Scientist: The target is phosphohistidine phosphatase from Streptosporangiales.

Target sequence: MGRRMSPSTRTLVVVRHAKAGHEPGLSDPERPLTGRGERDAREAGEHIRKLRPALVLASPSVRTRRTAELLGLDAPVEIERDIYEAFPDDLLGLLRRTDPGVGSLVLVGHNPGVHELVASLTGERVDGFPPGAFAVIELAGPWEEAGAGSGRLVRTYHP

Starting minibinder: MDRPPKTREELVAFVRALKAAMAEARARGETSFDVAAWVDREYPGFFTEEEKRFLYLYEELWRD

The predicted pose of the binder on its target:
Amino acid sequence: MGRRMSPSTRTLVVVRHAKAGHEPGLSDPERPLTGRGERDAREAGEHIRKLRPALVLASPSVRTRRTAELLGLDAPVEIERDIYEAFPDDLLGLLRRTDPGVGSLVLVGHNPGVHELVASLTGERVDGFPPGAFAVIELAGPWEEAGAGSGRLVRTYHP
Amino acid sequence: MDRPPKTREELVAFVRALKAAMAEARARGETSFDVAAWVDREYPGFFTEEEKRFLYLYEELWRD
């Protein structure tokens, strides 16, 4: 037994995809990031990489995949269909199924679901969650126990 | 008060309709979208008064 026995904590970074365009003729999943959106995603990545995330989960839409790419994190990116058009229960299910060995996770998704998830996990009112924003949440227990009130809001970032 | 909770499918449909309405407003050159007014007009009775306190979560879709 090692001399240090501390509860394993999990870090969750919840990211709303960066600013996307509204071009006629494109379906919602195909909407691309704007130039501003791309710059904001790169800037958010500079902050997030300091947390050394182990895994990134992203919705399959163009804007979430591109946001995840531009974050420039040294972690695998996995596409999860359940994030698209998700509400908090969908996202909590995904968190609870996360590999127990993952210590830090980035989730790239959409409002209102990701904004609601941050509020639910932390019990805090978060007044804004604009495109390209992220929240860092510290969970005291394993992923399988993620639920309402199970996390502490460490910080938010707005572009 | 005794209304059953909305299903996930109802909420997804609501969000899709709202996003479509916002797209139409942008095409008309509008620079803002009043979600509460739109909900009162197009989705009367869909939200309880308590639930309407959470409409601010949908307002940021204008900037999506």

All structures and binding effects here are computed predictions, not laboratory measurements.

After the binder's E60Q mutation, does binding go down?

Colleague: Yes, it is predicted to go down. The binder's Glu60, in helix 3, forms a salt bridge with target Arg16 and a hydrogen bond with target Asn111. Neutral Gln60 loses both and leans against target His115, so the negative charge probably matters. Glu60 stays.

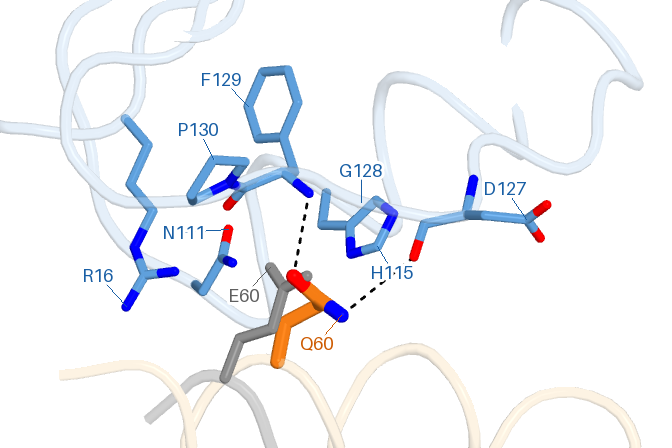
E60Q near target Arg16, Asn111 and His115, with the old side chain gray, the new one orange and target residues blue. Each close-up shows one of several predicted models, with close polar atoms joined by dashes; the description keeps to bonds found in a majority of the models.

Scientist: How should L11K/V15Y/E60D/R63D rank against the best design so far?

Colleague: Above it in predicted binding, so all four carry forward. In helix 1, Lys11 rests on target Phe87 as leucine did, while Tyr15 keeps valine's contact with target Pro112 and adds Glu85. The shorter Asp60 still holds target Arg16 and Asn111. Asp63 replaces a positive charge with a negative one near target Lys19, which may help, but no single mutation can take the credit.

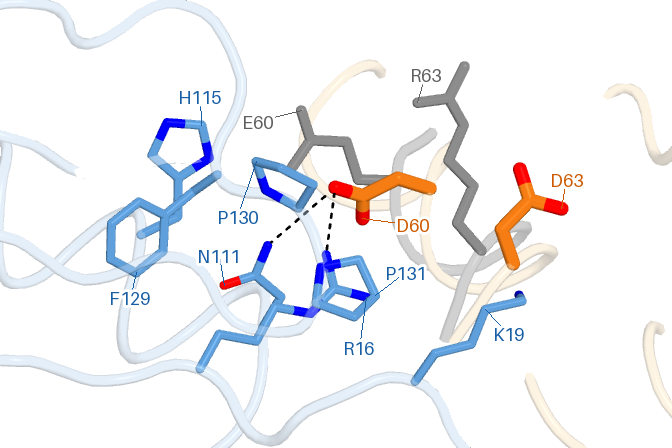
E60D and R63D with target Arg16, Lys19, Asn111 and Pro131.

Scientist: Would R8N/R26I/Y56R/L57A be a stronger or weaker candidate?

Colleague: Much weaker, the prediction says. Asn8 gives up arginine's salt bridge to target Asp90, although Ile26 still touches target His22. In helix 3, Arg56 loses tyrosine's contact with target Arg125, and Ala57 loses leucine's with target His115 and Glu116. The binder also shifts, and the blame can't be divided.

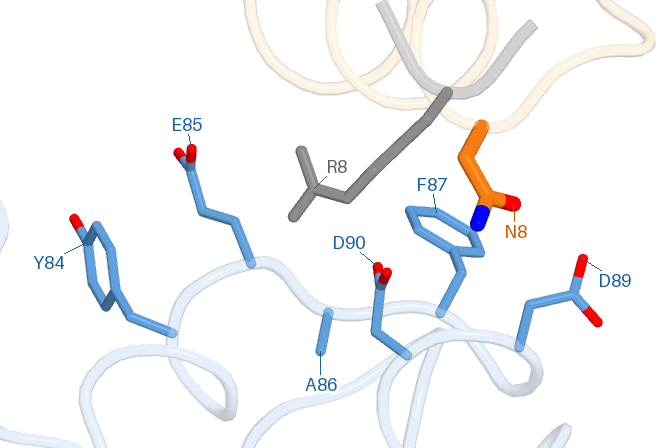
R8N with target Glu85, Phe87, Asp89 and Asp90.

Scientist: Is binding preserved with Y56R alone?

Colleague: No, predicted binding is reduced, though less than with all four. The binder's Tyr56 lies against target Arg125, whereas Arg56 finds no lasting partner, and neighboring Leu57 loses touch with target Glu116. An aromatic ring plausibly suits that arginine better than another positive charge does.

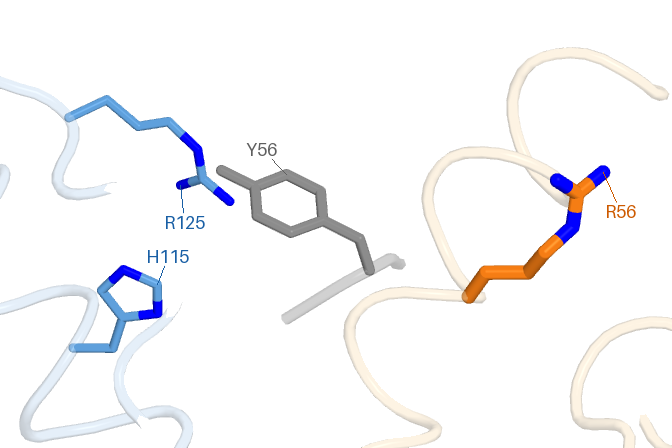
Y56R with target His115 and Arg125.

Scientist: I'm worried L57F might wreck binding. Should I be?

Colleague: No, it is predicted to enhance it, and we keep it. Leucine touches His115 and Glu116 on a target helix, and phenylalanine extends that contact to Ala119. The binder's Tyr56 now meets target His115 too. The larger ring seems to cover this surface more fully.

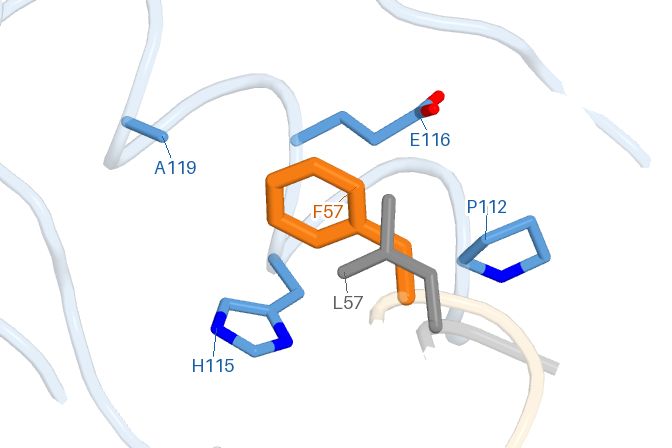
L57F with target His115, Glu116 and Ala119.

Scientist: If we swap in Y58H, does the binder hold on any differently?

Colleague: Yes, it is predicted to lose much of its hold. Tyr58, in helix 3, sits against target Pro112, and aromatic rings often pair well with proline. With the smaller, more polar histidine, the binder can't be placed reliably, so I can't say which contacts survive.

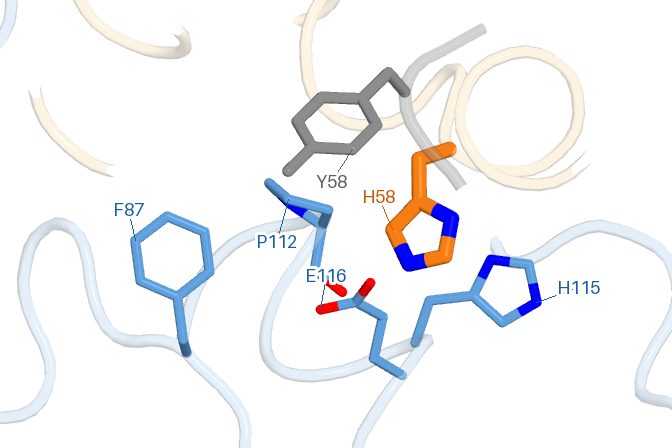
Y58H, laid onto the earlier design's pose, with target Phe87 and Pro112.

Scientist: Does binding go down after D64R?

Colleague: Yes, in the prediction it does. Asp64, the binder's last residue, forms salt bridges with the target's Arg16, Arg31 and Arg63, and a hydrogen bond with its His17. Arg64 loses these, touches target His22 instead and brings a like charge near target Arg31. Such a positive site probably favors an acid.

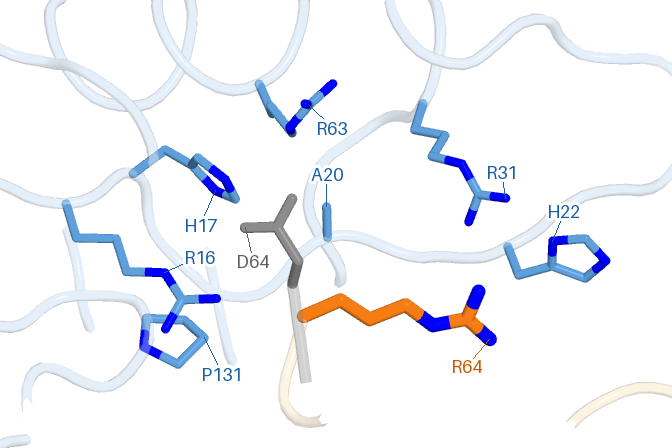
D64R with target Arg16, His17, His22, Arg31 and Arg63.

Scientist: Where does D60V rank against the best design so far?

Colleague: Far below it in predicted binding. Valine keeps the backbone hydrogen bond to target Arg16 and touches target Asn111, but it cannot make aspartate's salt bridge or side-chain hydrogen bond. As with glutamine, losing the charge looks costly.

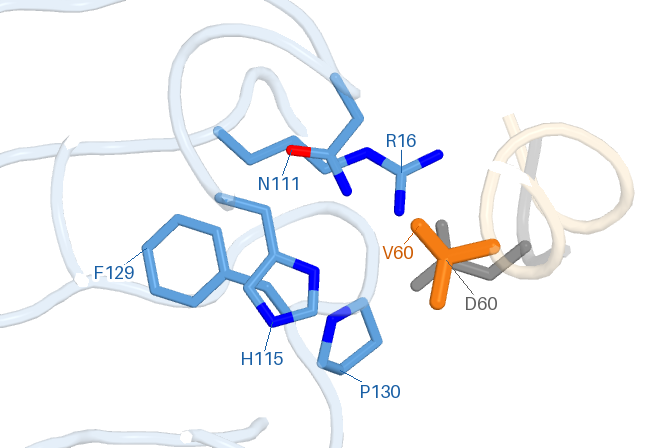
D60V with target Arg16 and Asn111.

Scientist: Is Y15L/R16L/F57L/L61M a stronger or weaker candidate?

Colleague: Much weaker, by the prediction. Leu15 no longer reaches target Pro112, and replacing the binder's Arg16 removes a salt bridge to target Glu85. Leu57 gives up target Ala119, while Met61 keeps target Pro112 but loses Asn111. The binder's Asp60 also loses its salt bridge. Of these mutations, only leucine at 57 has separate evidence against it.

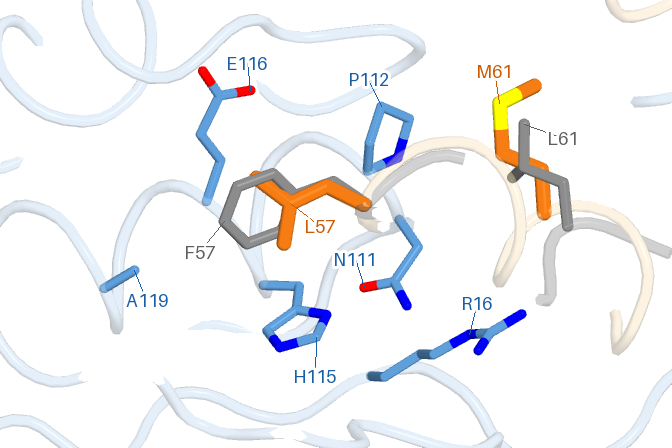
F57L and L61M with target Asn111, Pro112, His115, Glu116 and Ala119.

Scientist: Does Y15T/F57L/Y58H/D63Y preserve binding?

Colleague: No, predicted binding falls sharply, and the binder shifts. Thr15 loses target Pro112, and neither Leu57 nor His58 keeps a steady contact. Tyr63 gives up aspartate's salt bridge to target Lys19. The binder's Lys11 gains salt bridges to target Asp89 and Asp90, apparently without making up the loss. Y58H is already very damaging alone, so the others are hard to judge.

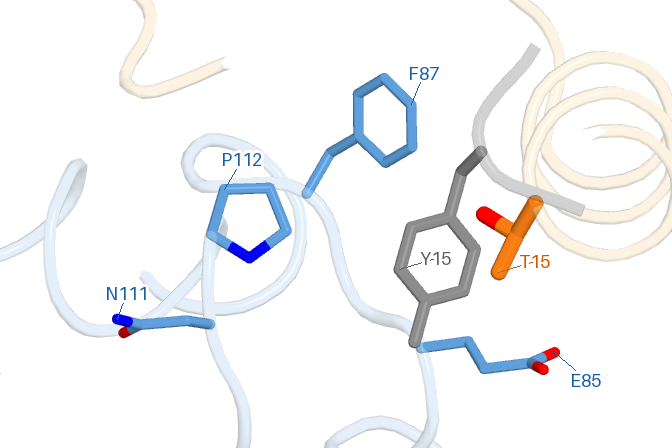
Y15T with target Glu85, Phe87 and Pro112.

Scientist: Should I worry about V12E/D64G?

Colleague: Yes, binding is predicted to worsen greatly. Glu12 still touches target Phe87, but places a charge against a ring that nonpolar valine probably suits better. Gly64 makes only backbone hydrogen bonds, losing aspartate's salt bridges to the target's arginines. The binder shifts, and its helix 1 loses salt bridges to target Glu85 and Asp28. Either mutation could be responsible.

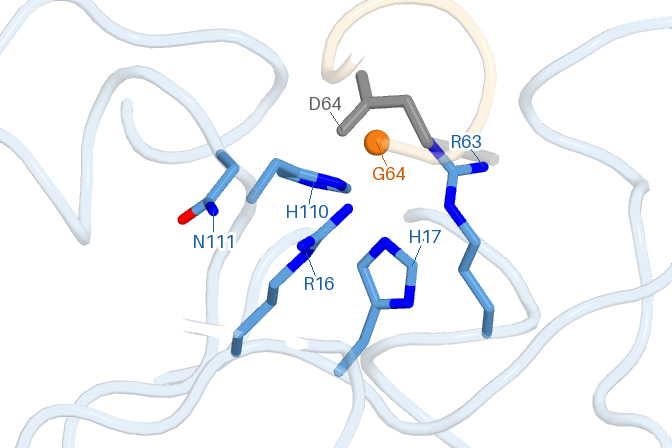
D64G, with the old binder laid onto the new pose, near target Arg16, His17, Arg63 and Asn111.

Scientist: With Y58L, does the binder hold on any differently?

Colleague: Yes, its predicted hold is far weaker. Leucine still touches target Pro112, so that contact alone doesn't explain the drop. Elsewhere, the binder's Tyr15 trades target Glu85 for Phe87, and its Tyr56 leaves target His115. Taken with the histidine result, this hints that tyrosine's particular size and shape help seat its neighbors.

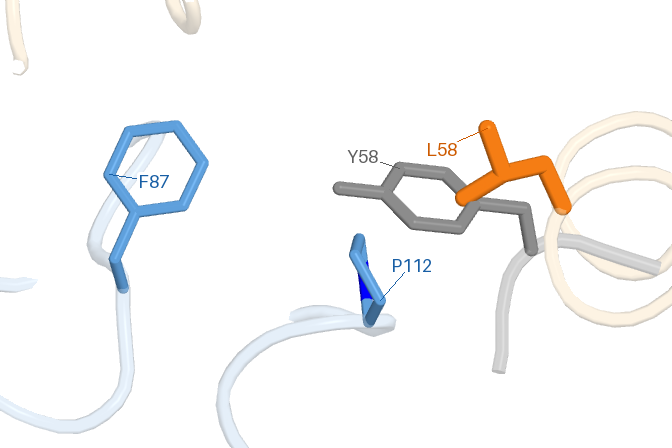
Y58L with target Phe87 and Pro112.

Scientist: After K11L/V12L/F57L/D60Y, does binding go down?

Colleague: Yes, steeply in the prediction. Leu11 stays on target Phe87, Leu12 trades Phe87 for target Glu85, and Leu57 loses target Ala119. Tyr60 lies against target His115 and Gly128, without aspartate's salt bridge to Arg16 or hydrogen bond to Asn111. Earlier steps make positions 57 and 60 the likeliest causes.

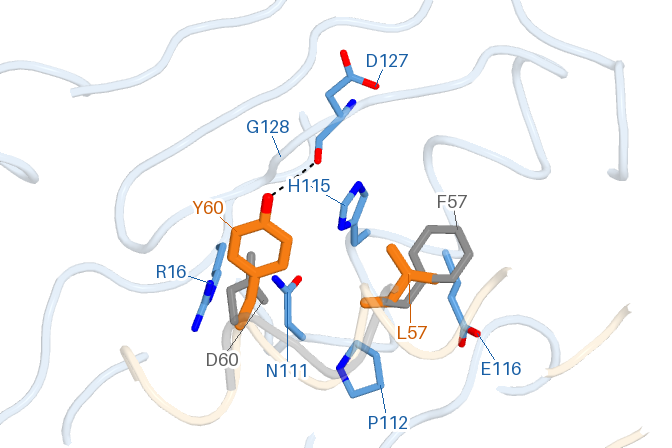
D60Y and F57L with target Arg16, Asn111, His115, Glu116 and Gly128.

Scientist: How should V12L/S32T rank against the best design so far?

Colleague: Above it in predicted binding, and both carry forward. Valine touches target Phe87, while the longer Leu12 here spans both Phe87 and Glu85. Position 32, in a binder loop, has no lasting target contact as serine or threonine. Leu12 is the more plausible contributor, though it isn't isolated. Its presence in the previous step shows how a group can hide a potentially useful mutation.

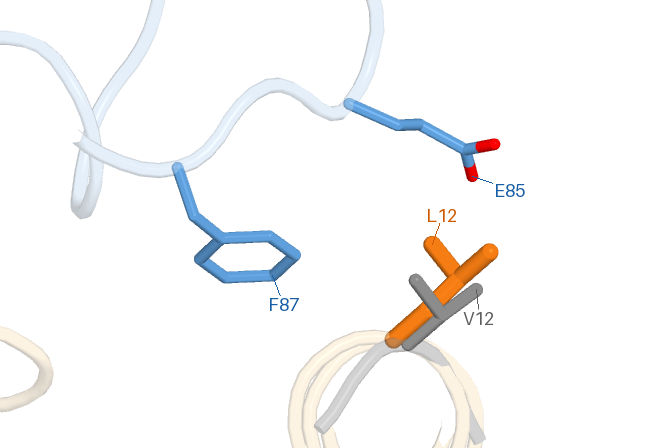
V12L with target Glu85 and Phe87.

Scientist: Would R8A/L12T/Y56F/Y58W be stronger or weaker?

Colleague: Much weaker, as modelled. Ala8 loses the salt bridge to target Asp90, and Thr12 only grazes target Glu85 and Phe87. Phe56, lacking tyrosine's hydroxyl, keeps target His115 but loses Arg125. Trp58 touches target Phe87 as well as Pro112, but with so many losses alongside, its own effect is unknown.

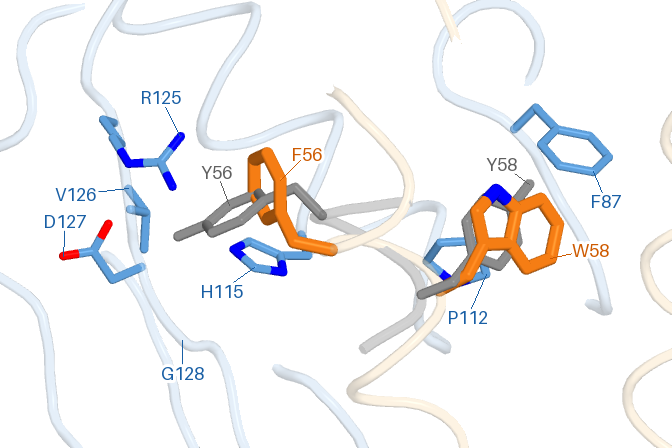
Y56F and Y58W with target Phe87, Pro112, His115 and Arg125.

Scientist: Is binding preserved in A20R/E59A?

Colleague: Yes, predicted binding is essentially preserved. Neither the binder's position 20, in helix 1, nor its position 59, in helix 3, makes steady target contact before or after, which probably explains why the charge changes matter so little. With no gain, they aren't kept.

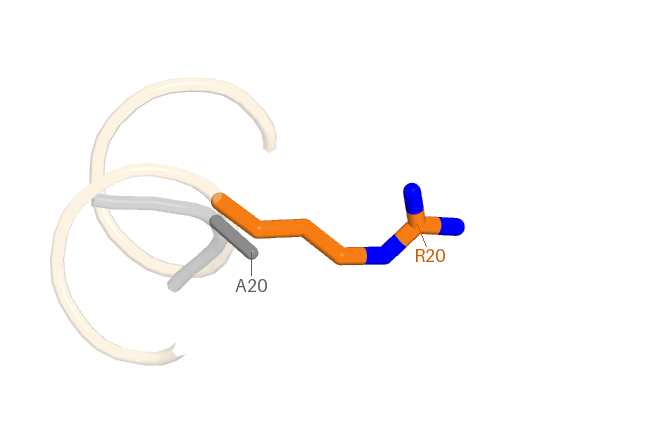
A20R, with no target residue close enough to be drawn.

Scientist: Might L12I/Y15N/F57W/D63E wreck binding?

Colleague: Yes, it is predicted to worsen considerably. Ile12 keeps target Phe87 but loses Glu85, and Asn15 loses both Glu85 and Pro112. Trp57 touches the same target residues as phenylalanine, while Glu63 keeps the salt bridge to target Lys19 but leaves Pro131. The binder's Tyr56 also loses target Arg125. Thinner contact along helix 1 may matter, but no mutation is isolated.

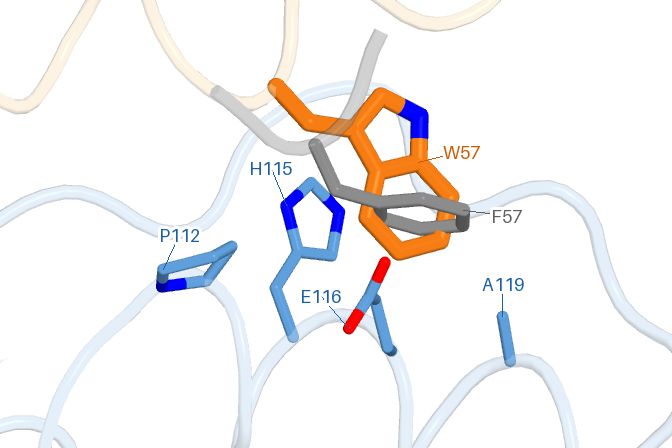
F57W with target His115, Glu116 and Ala119.

Scientist: So which design is best overall?

Colleague: The one carrying L11K/V12L/V15Y/S32T/L57F/E60D/R63D. Its predicted binding is far better than the starting design's, and its interface is modelled with confidence.

Final sequence: MDRPPKTREEKLAFYRALKAAMAEARARGETTFDVAAWVDREYPGFFTEEEKRFLYFYEDLWDD

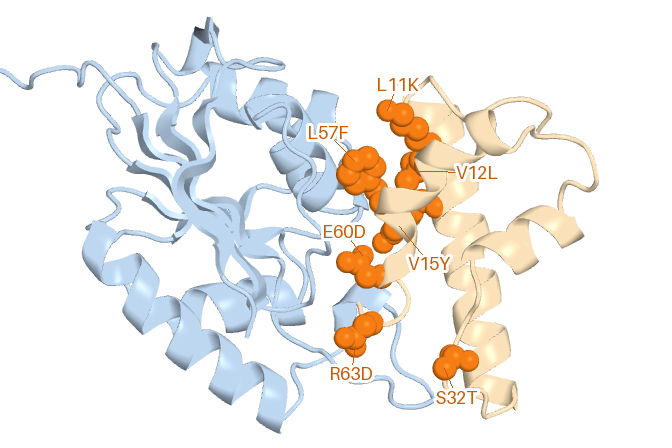
The final complex, with the target pale blue, the binder pale orange and side chains that differ from the start as orange spheres.

Scientist: What does this target want from a binder?

Colleague: The predictions favor acids facing its positive site: binder Asp60 at target Arg16 and Asn111, and binder Asp64 at target Arg16 and His17. Binder Asp63 beside target Lys19 fits that pattern, though it is never isolated.

They also favor aromatic rings along helix 3: Tyr56 against target His115 and Arg125, Phe57 across target His115, Glu116 and Ala119, and Tyr58 on target Pro112.

The evidence for helix 1 comes from grouped mutations, so it is less certain. It points to substantial side chains, Leu12 and Tyr15, over target Glu85, Phe87 and Pro112, with the binder's Arg8 and Arg16 pairing with target Asp90 and Glu85.

The predictions argue against removing the charge at binder position 60, reversing it at 64, putting arginine at 56, shrinking Phe57, or replacing Tyr58 with histidine or leucine.